Designing a minibinder against HypA

The target is the hydrogenase maturation factor HypA from Sulfobacillus thermosulfidooxidans.

Target sequence: MHELSLAIPISEYVLQESQGRNVEEIVLDVGMLSGIVPDALDLALQVVLQGTCAEEARITYEWQDGEGQCRFCNTRFPMKDVLDVCPGCGQMGAKILSGTQIRLTGLRFSPRRDTSQGEKPSTPMASNNPLQG

Starting binder: QNLLAYAQAGGPLRELGNKVIRLRNIVKILKNQPEFDPEDVYEQFMELHEKAMREIEENRGELSEEEIRDLREGAEEERERLLRVYEEARRQ

Computed backbone of the complex, before any changes:
Amino acid sequence: MHELSLAIPISEYVLQESQGRNVEEIVLDVGMLSGIVPDALDLALQVVLQGTCAEEARITYEWQDGEGQCRFCNTRFPMKDVLDVCPGCGQMGAKILSGTQIRLTGLRFSPRRDTSQGEKPSTPMASNNPLQG
Amino acid sequence: QNLLAYAQAGGPLRELGNKVIRLRNIVKILKNQPEFDPEDVYEQFMELHEKAMREIEENRGELSEEEIRDLREGAEEERERLLRVYEEARRQ
């Protein structure tokens, strides 16, 4: 299963980029030809990041079609499967140009709210109903 | 115990604490999910472990001796656990 081997380097980027901030969202561009199983990668990332500043991050997948170039007519076309046929001439076996990789393309951070700091902070304003504002 | 507190601290201590906790998590995954490729996990773990140990040394002047010891011992414990889990997974 490739998902842990992908989750590990993703986790390194996330932890380095966080710079002490909590991570709310991790956005991944995933190629249709990558073979990634989202549920497996989701689980791998959640477990790898447990107990860290990114443990509650939402993982968002943005799927990208692969791109192939027909070896016979040179038509470039989007691909969802390596066996897709060329729409121009109907031949199989296009050269794969892209769509086999995963990229981390976005991180969203928030200030950390930590209940383990000394006394639970309940500011005087927070003890009132803030929805009245 | 101290690693969790370090992961809640600031500056280099937080970053290093998180990275050691992440090493612990990798060991747990390999132990509990036998479908992962143990050779690939081992290689990536060792790269991260070596990097973490280097970063701990690079920050020695900004950390107390206790913090350094705890981080290094934590990372070494996880390396030793990984070796045991890795050998077990290879047999299966």

All structures and outcomes here come from computational predictions of the complex and its interface, not from measurements.

1. Q: In the binder's second helix, Lys19 forms a salt bridge with target Glu12 and touches Leu15, while Asn25 hydrogen-bonds to the target backbone at Val47, Val48 and Gln50. What do the substitutions K19I and N25D do? A: The design is predicted to bind far worse, with no reliable placement on the target. Isoleucine cannot form a salt bridge, and aspartate cannot donate hydrogen bonds to backbone carbonyls, so either loss could be responsible. The starting design remains the parent.

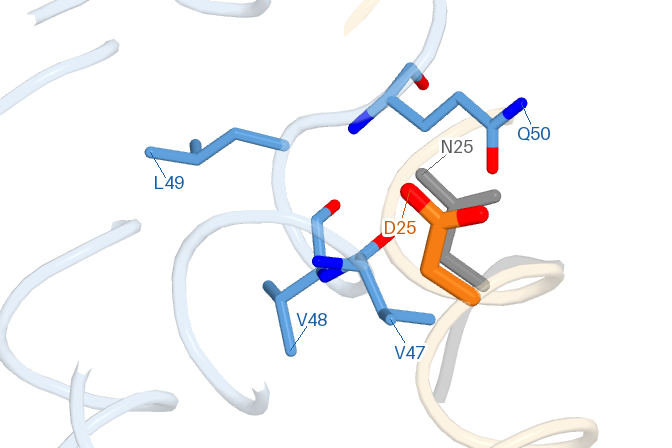
N25D near target Val47 to Gln50, overlaid on the parent's pose, with the old side chain gray, the new one orange and target residues blue. The close-ups each come from a single predicted structure, whose polar contacts are dashed; the discussion ignores those that don't recur across predictions.

2. Q: What if K19N replaces that same lysine, while Q44M replaces a third-helix glutamine lying against target Ser5 and Ile8? A: Predicted binding is worse. Met44 keeps the glutamine's partners, but Asn19 makes no lasting contact, and the binder shifts, losing its hydrogen bonds from Arg14. The missing salt bridge is a plausible cause, though it is not tested alone.

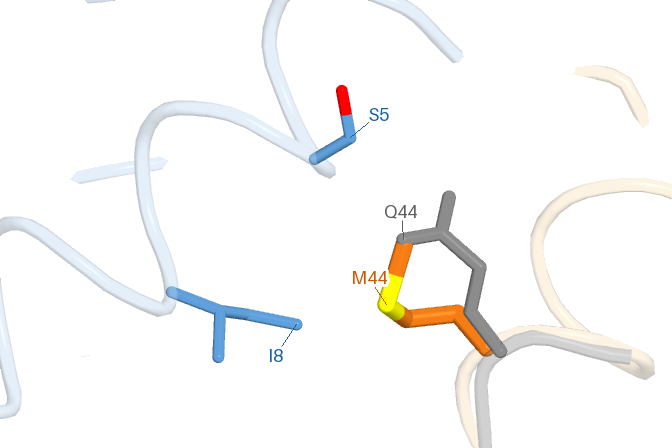
Q44M beside target Ser5 and Ile8, with the parent overlaid on the new pose.

3. Q: Binder Glu15 only grazes target Leu15 and Gln16, and binder Glu55 sits near the like charge of target Glu12. How do E15Y and E55H fare? A: This design is predicted to bind worse. Tyr15 hydrogen-bonds to Glu12 and rests on Gln16, while His55 has no steady partner. The pose moves, and binder Leu48 and Lys51 stop packing against Glu12, which may outweigh any relief of repulsion.

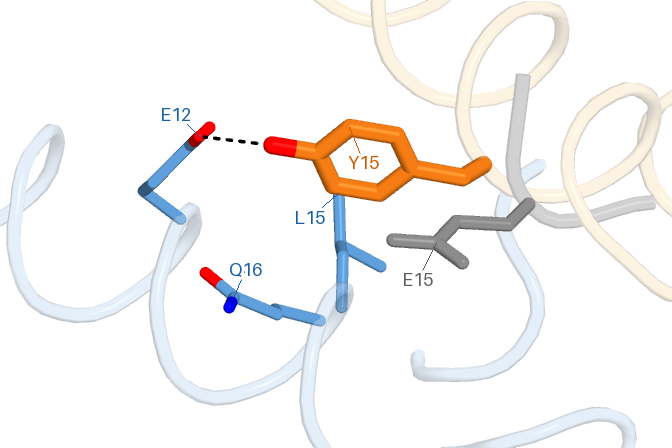
E15Y with target Glu12, Leu15 and Gln16.

4. Q: Binder Ile29, in the second helix, nestles against target Leu4, Val47 and Val48. What follows from I29S together with K19S, at the lysine paired with Glu12? A: The prediction is for worse binding. Ser19 loses hold of the target, Ser29 just brushes Val47, and the binder shifts. Serine is probably too short and polar to replace either a salt bridge or a hydrophobic contact.

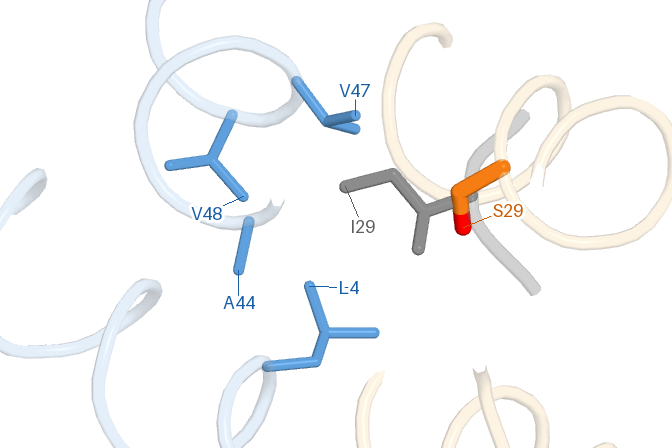
I29S with target Leu4, Ala44, Val47 and Val48.

5. Q: Glu35, in a binder loop, makes only glancing contact with target Met1. What does E35Y do on its own? A: It is predicted to bind worse. Tyr35 packs against Met1 and Ala40, and binder Phe36 gains target Leu43 and Ala44. However, binder Arg22 loses target Leu15 and Ile29 loses Val48, suggesting that the loop's gains come at the second helix's expense.

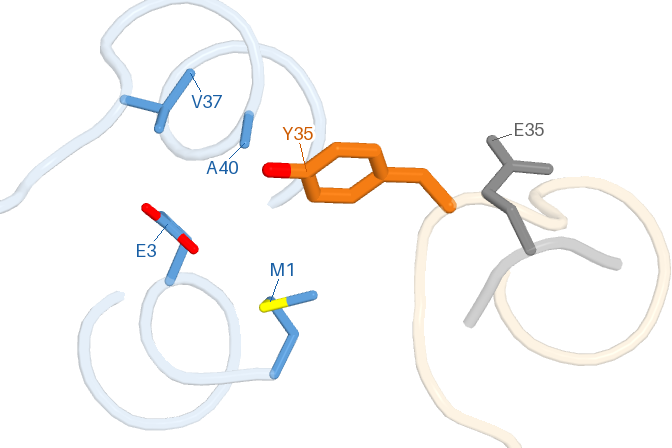
E35Y with target Met1, Glu3, Val37 and Ala40, the parent overlaid on the new pose.

6. Q: Lys51, in the binder's third helix, forms a salt bridge with target Glu12 and a hydrogen bond with Gln16. What happens when K51M joins N25S, at the asparagine that bonds to the target backbone? A: Predicted binding is far worse, and no dependable pose emerges. Methionine has no charge to offer Glu12, and serine may be too short to reproduce the asparagine's bonds.

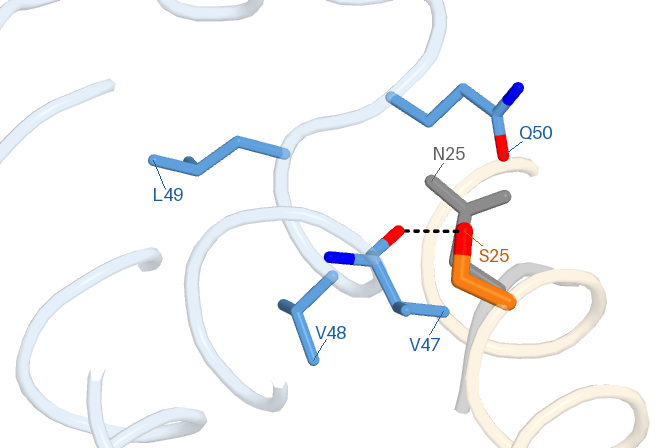
N25S with target Val47, Val48, Leu49 and Gln50.

7. Q: Suppose K19L replaces the lysine facing target Glu12 and Leu15, and N25D again replaces the backbone-bonding asparagine. Does leucine change the picture? A: Once more the design is predicted to bind far worse, with its position uncertain. Leucine might suit Leu15, but it supplies no charge. Every design so far that alters Asn25 loses a defined pose, which casts suspicion on that position.

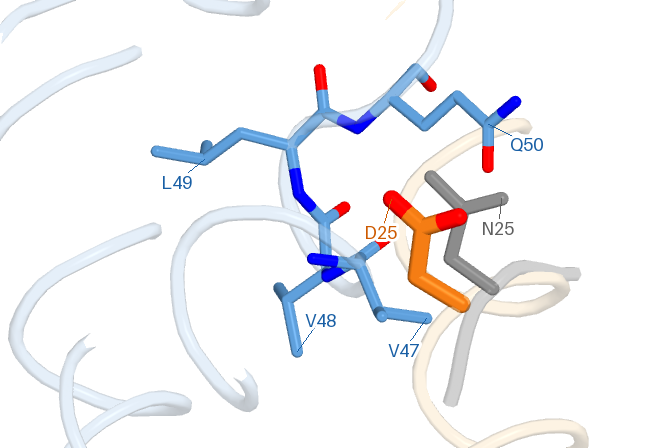
N25D near target Val47 to Gln50, overlaid on the parent's pose.

8. Q: Binder Gln44 lies against target Ser5 and Ile8. What comes of Q44D alone? A: The design is predicted to bind better and becomes the parent. Asp44 keeps Ile8 but not Ser5. Elsewhere, binder Arg22 adds packing against target Glu12, and Ile21 loses target Gly51. This single substitution earns the credit, although the contacts do not clearly explain the gain.

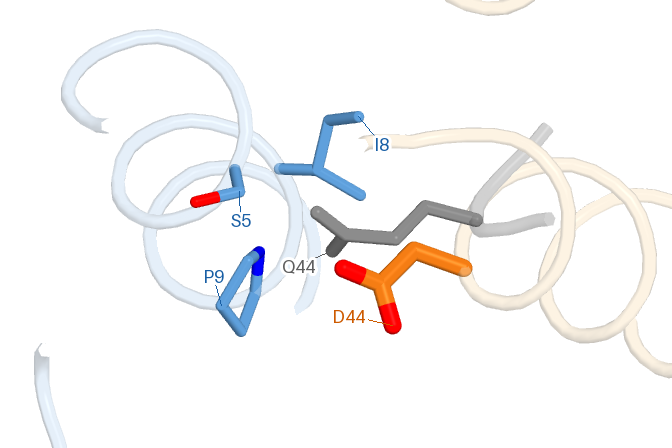
Q44D with target Ser5, Ile8 and Pro9.

9. Q: In the binder's loop, Phe36 covers target Met1 and Leu4, while Asp44 now touches target Ile8. What about F36D with D44W? A: Far worse binding is predicted, without a trustworthy pose. One substitution puts a charge against hydrophobic side chains, and the other adds a bulky ring that may not fit. Their effects cannot be separated here.

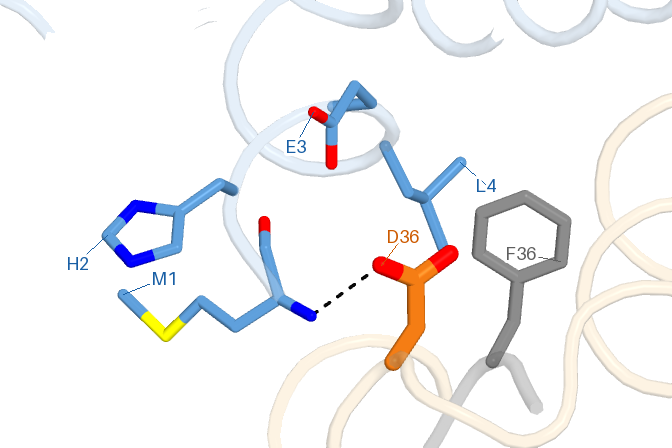
F36D with target Met1, His2, Glu3 and Leu4.

10. Q: In the binder's second helix, Asn18 rests on target Leu15, and Arg24 has no regular partner on the target. How do N18D and R24K perform? A: Together they are predicted to bind better, and both pass into the new parent. Asp18 keeps Leu15, adds Thr52 and hydrogen-bonds to the backbone of target Cys53, while Lys24 stays out of contact. The new bond is a reasonable explanation, but neither substitution is tested separately.

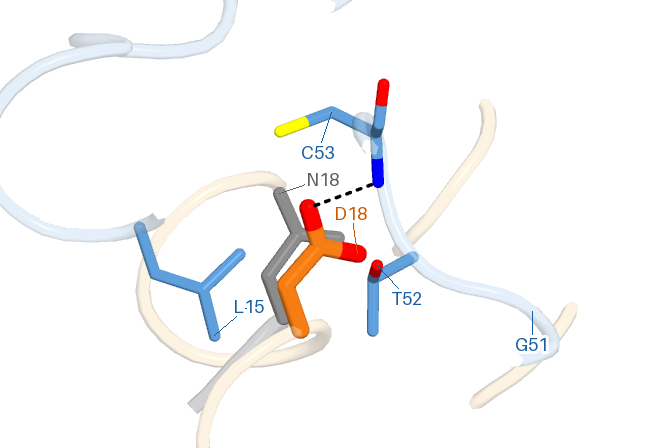
N18D with target Leu15, Gly51, Thr52 and Cys53.

11. Q: Binder Ile29 contacts target Leu4 and Val47, and Asp44 contacts target Ile8. What is the effect of I29F and D44N? A: The design is predicted to bind far worse. Phe29 keeps both partners and adds Ala44, and Asn44 still touches Ile8, so these contacts do not account for the drop. The ring may fit awkwardly, or the charge at position 44 may matter.

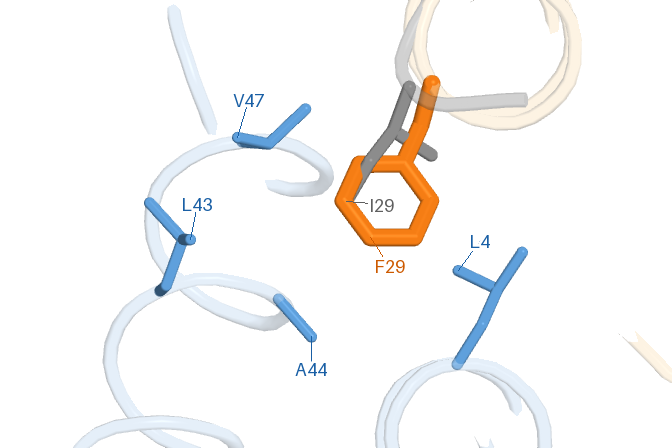
I29F with target Leu4, Leu43, Ala44 and Val47.

12. Q: How does a larger aromatic ring, F36W, do where binder Phe36 meets target Met1 and Leu4? A: Predicted binding becomes far worse. Trp36 retains both contacts and reaches target Ala44, while binder Glu35 loses Met1 and Arg14 moves from target Gly20 to Gln19. Such modest changes leave the size of the loss unexplained, though the site may accommodate the larger ring poorly.

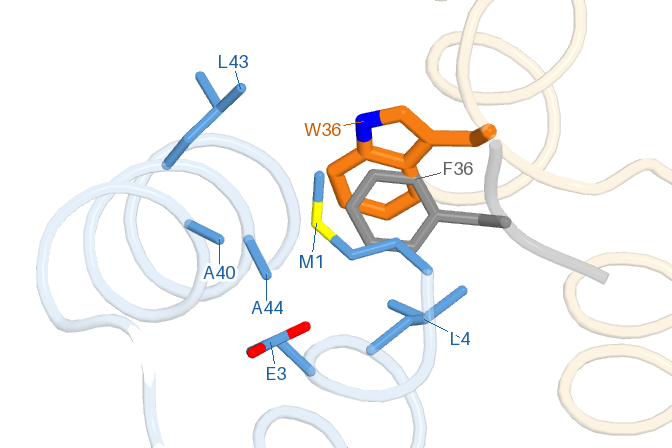
F36W with target Met1, Glu3, Leu4, Ala40, Leu43 and Ala44.

13. Q: And F36D by itself, replacing the ring on target Met1 and Leu4 while Asp44 stays? A: This too is predicted to bind far worse, and the binder finds no convincing position. F36D is therefore damaging without D44W, probably because a small, charged side chain cannot cover this hydrophobic surface.

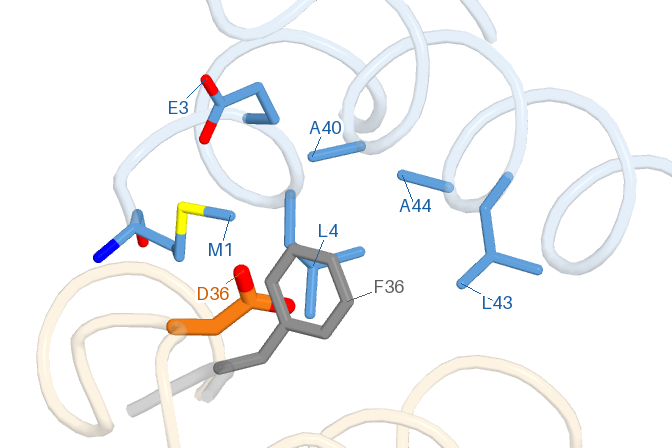
F36D with target Met1, Glu3, Leu4, Ala40, Leu43 and Ala44, overlaid on the parent's pose.

14. Q: In the binder's third helix, Leu48 packs against target Ile8 and Glu12, and Glu55 lies near that same glutamate. What do L48M and E55S bring? A: They bring far worse predicted binding. Met48 touches only Ile8, Ser55 has no lasting contact, and binder Arg22 loses its salt bridge to Glu12. Poorer packing may contribute, but the blame cannot be assigned. Again, removing the charge at position 55 does not secure a gain.

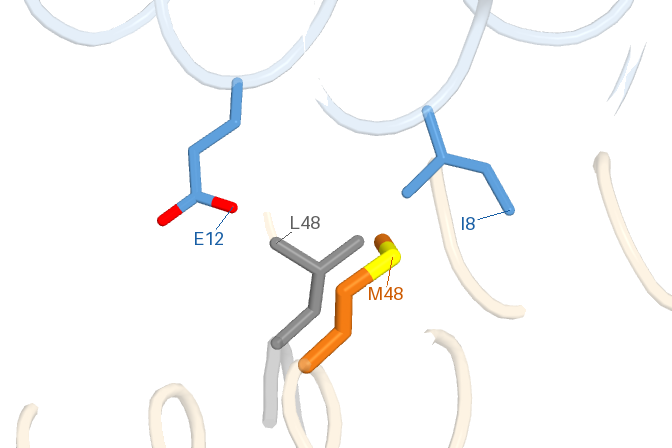
L48M with target Ile8 and Glu12.

15. Q: Binder Arg22 hydrogen-bonds to target Ser11, forms a salt bridge with Glu12 and lies against Leu15 and Val48. Binder Glu15 now touches target Gln19. What results from E15D and R22M? A: The design is predicted to bind better and takes over as parent, carrying both substitutions. Met22 packs against Ile8, Ser11, Glu12, Leu15 and Val48, while Asp15 only skims Gln16. A flexible hydrophobic side chain plausibly suits this largely nonpolar site, and binder Lys19 and Lys51 remain to pair with Glu12. Still, E15D may share the credit.

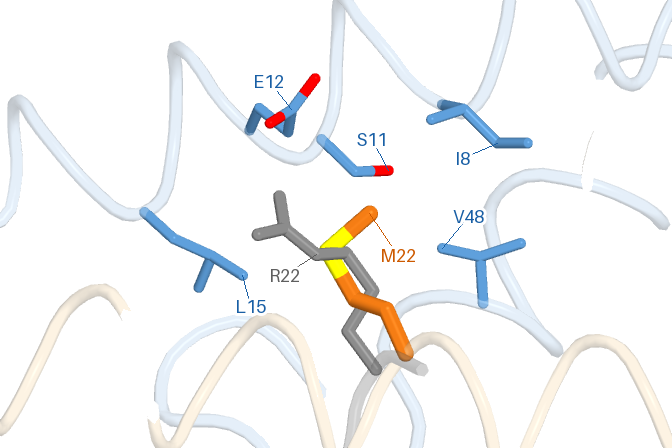
R22M with target Ile8, Ser11, Glu12, Leu15 and Val48.

16. Q: In this parent, binder Phe36 sits among target Leu4, Ala40, Leu43 and Ala44. What does the neutral, polar substitution F36N do? A: The prediction is far worse binding. Asn36 scarcely reaches Leu4, and binder Asp44 loses its contact with Leu4 and its hydrogen bond to the Ser5 backbone. Since asparagine is uncharged, the loss of the ring's hydrophobic packing seems damaging in itself.

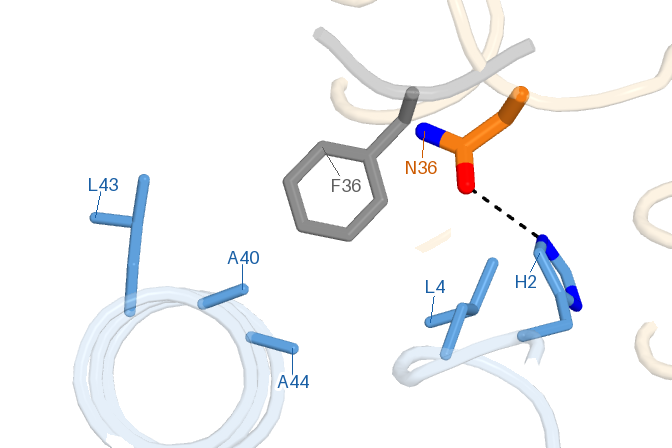
F36N with target His2, Leu4, Ala40, Leu43 and Ala44.

17. Q: Binder Asn25 still bonds to the target backbone at Val47, Val48 and Gln50, and Ile29 touches Val47. How do N25T and I29L compare? A: They are predicted to bind far worse, leaving the pose unresolved. Threonine, like serine and aspartate, lacks the side-chain amide that probably anchors this helix. Leucine's different branching could also play a part.

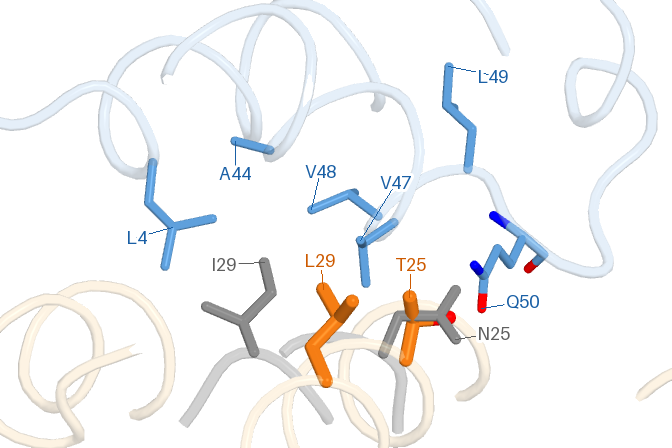
N25T and I29L with target Leu4, Ala44 and Val47 to Gln50, overlaid on the parent's pose.

18. Q: Binder Phe36 contacts target Leu4, Ala40, Leu43 and Ala44, and binder Leu48 contacts target Ile8. What if F36L and L48F exchange their side chains? A: The design is predicted to bind far worse. It adopts a different pose, with Leu36 against target Arg71 and Phe72, and Phe48 without a steady partner. Both positions stay hydrophobic, so shape probably matters as well, at one or both.

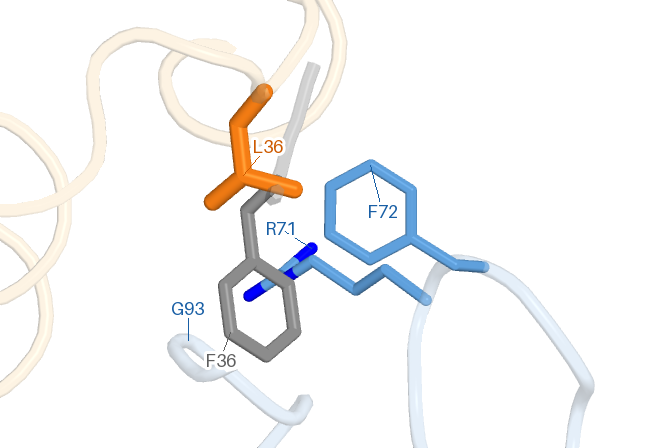
F36L with target Arg71, Phe72 and Gly93, the parent overlaid on the new pose.

The best overall is design 15, which carries E15D, N18D, R22M, R24K and Q44D. It is predicted to bind far better than the starting design, with a confidently modelled interface.

Final binder: QNLLAYAQAGGPLRDLGDKVIMLKNIVKILKNQPEFDPEDVYEDFMELHEKAMREIEENRGELSEEEIRDLREGAEEERERLLRVYEEARRQ

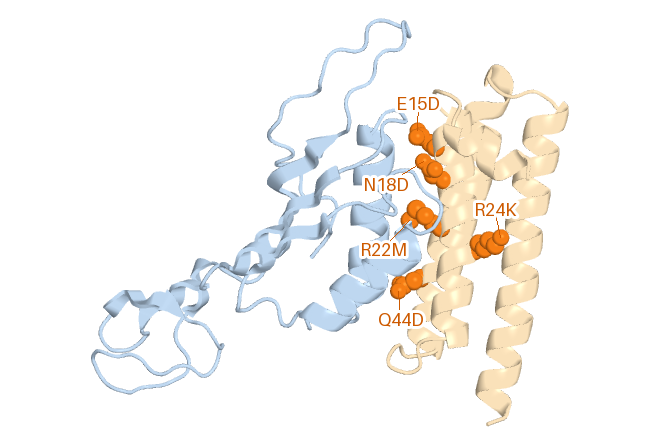
The whole final complex, with the target pale blue, the binder pale orange and side chains that differ from the start as orange spheres.

What does HypA want from a binder? The predictions favor well-fitted hydrophobic side chains across two target helices. Binder Phe36 covers target Leu4, Ala40, Leu43 and Ala44, and Met22 spans Ile8, Leu15 and Val48. Binder Ile26 and Leu48 meet target Ile8, while Ile29 meets Val47.

The predictions also favor particular polar groups around this core. Binder Asn25 offers an amide to the target backbone at Val47, Val48 and Gln50, and Lys19 and Lys51 offer positive charges to target Glu12, although these positions are only ever changed alongside others. Aspartate is preferred at binder position 44, where it ends up hydrogen-bonding to target His2 and the Ser5 backbone. Binder Asp18 rests on target Leu15, but its bond to Cys53 does not persist in the final model.

The predictions argue against replacing Asn25, removing those lysines, or trading Phe36 for a polar or larger side chain. They also discourage adding aromatic bulk just to gain contacts: the designs with tyrosine at 15 or 35, phenylalanine at 29 or tryptophan at 36 all touch new target residues, yet are predicted to bind worse.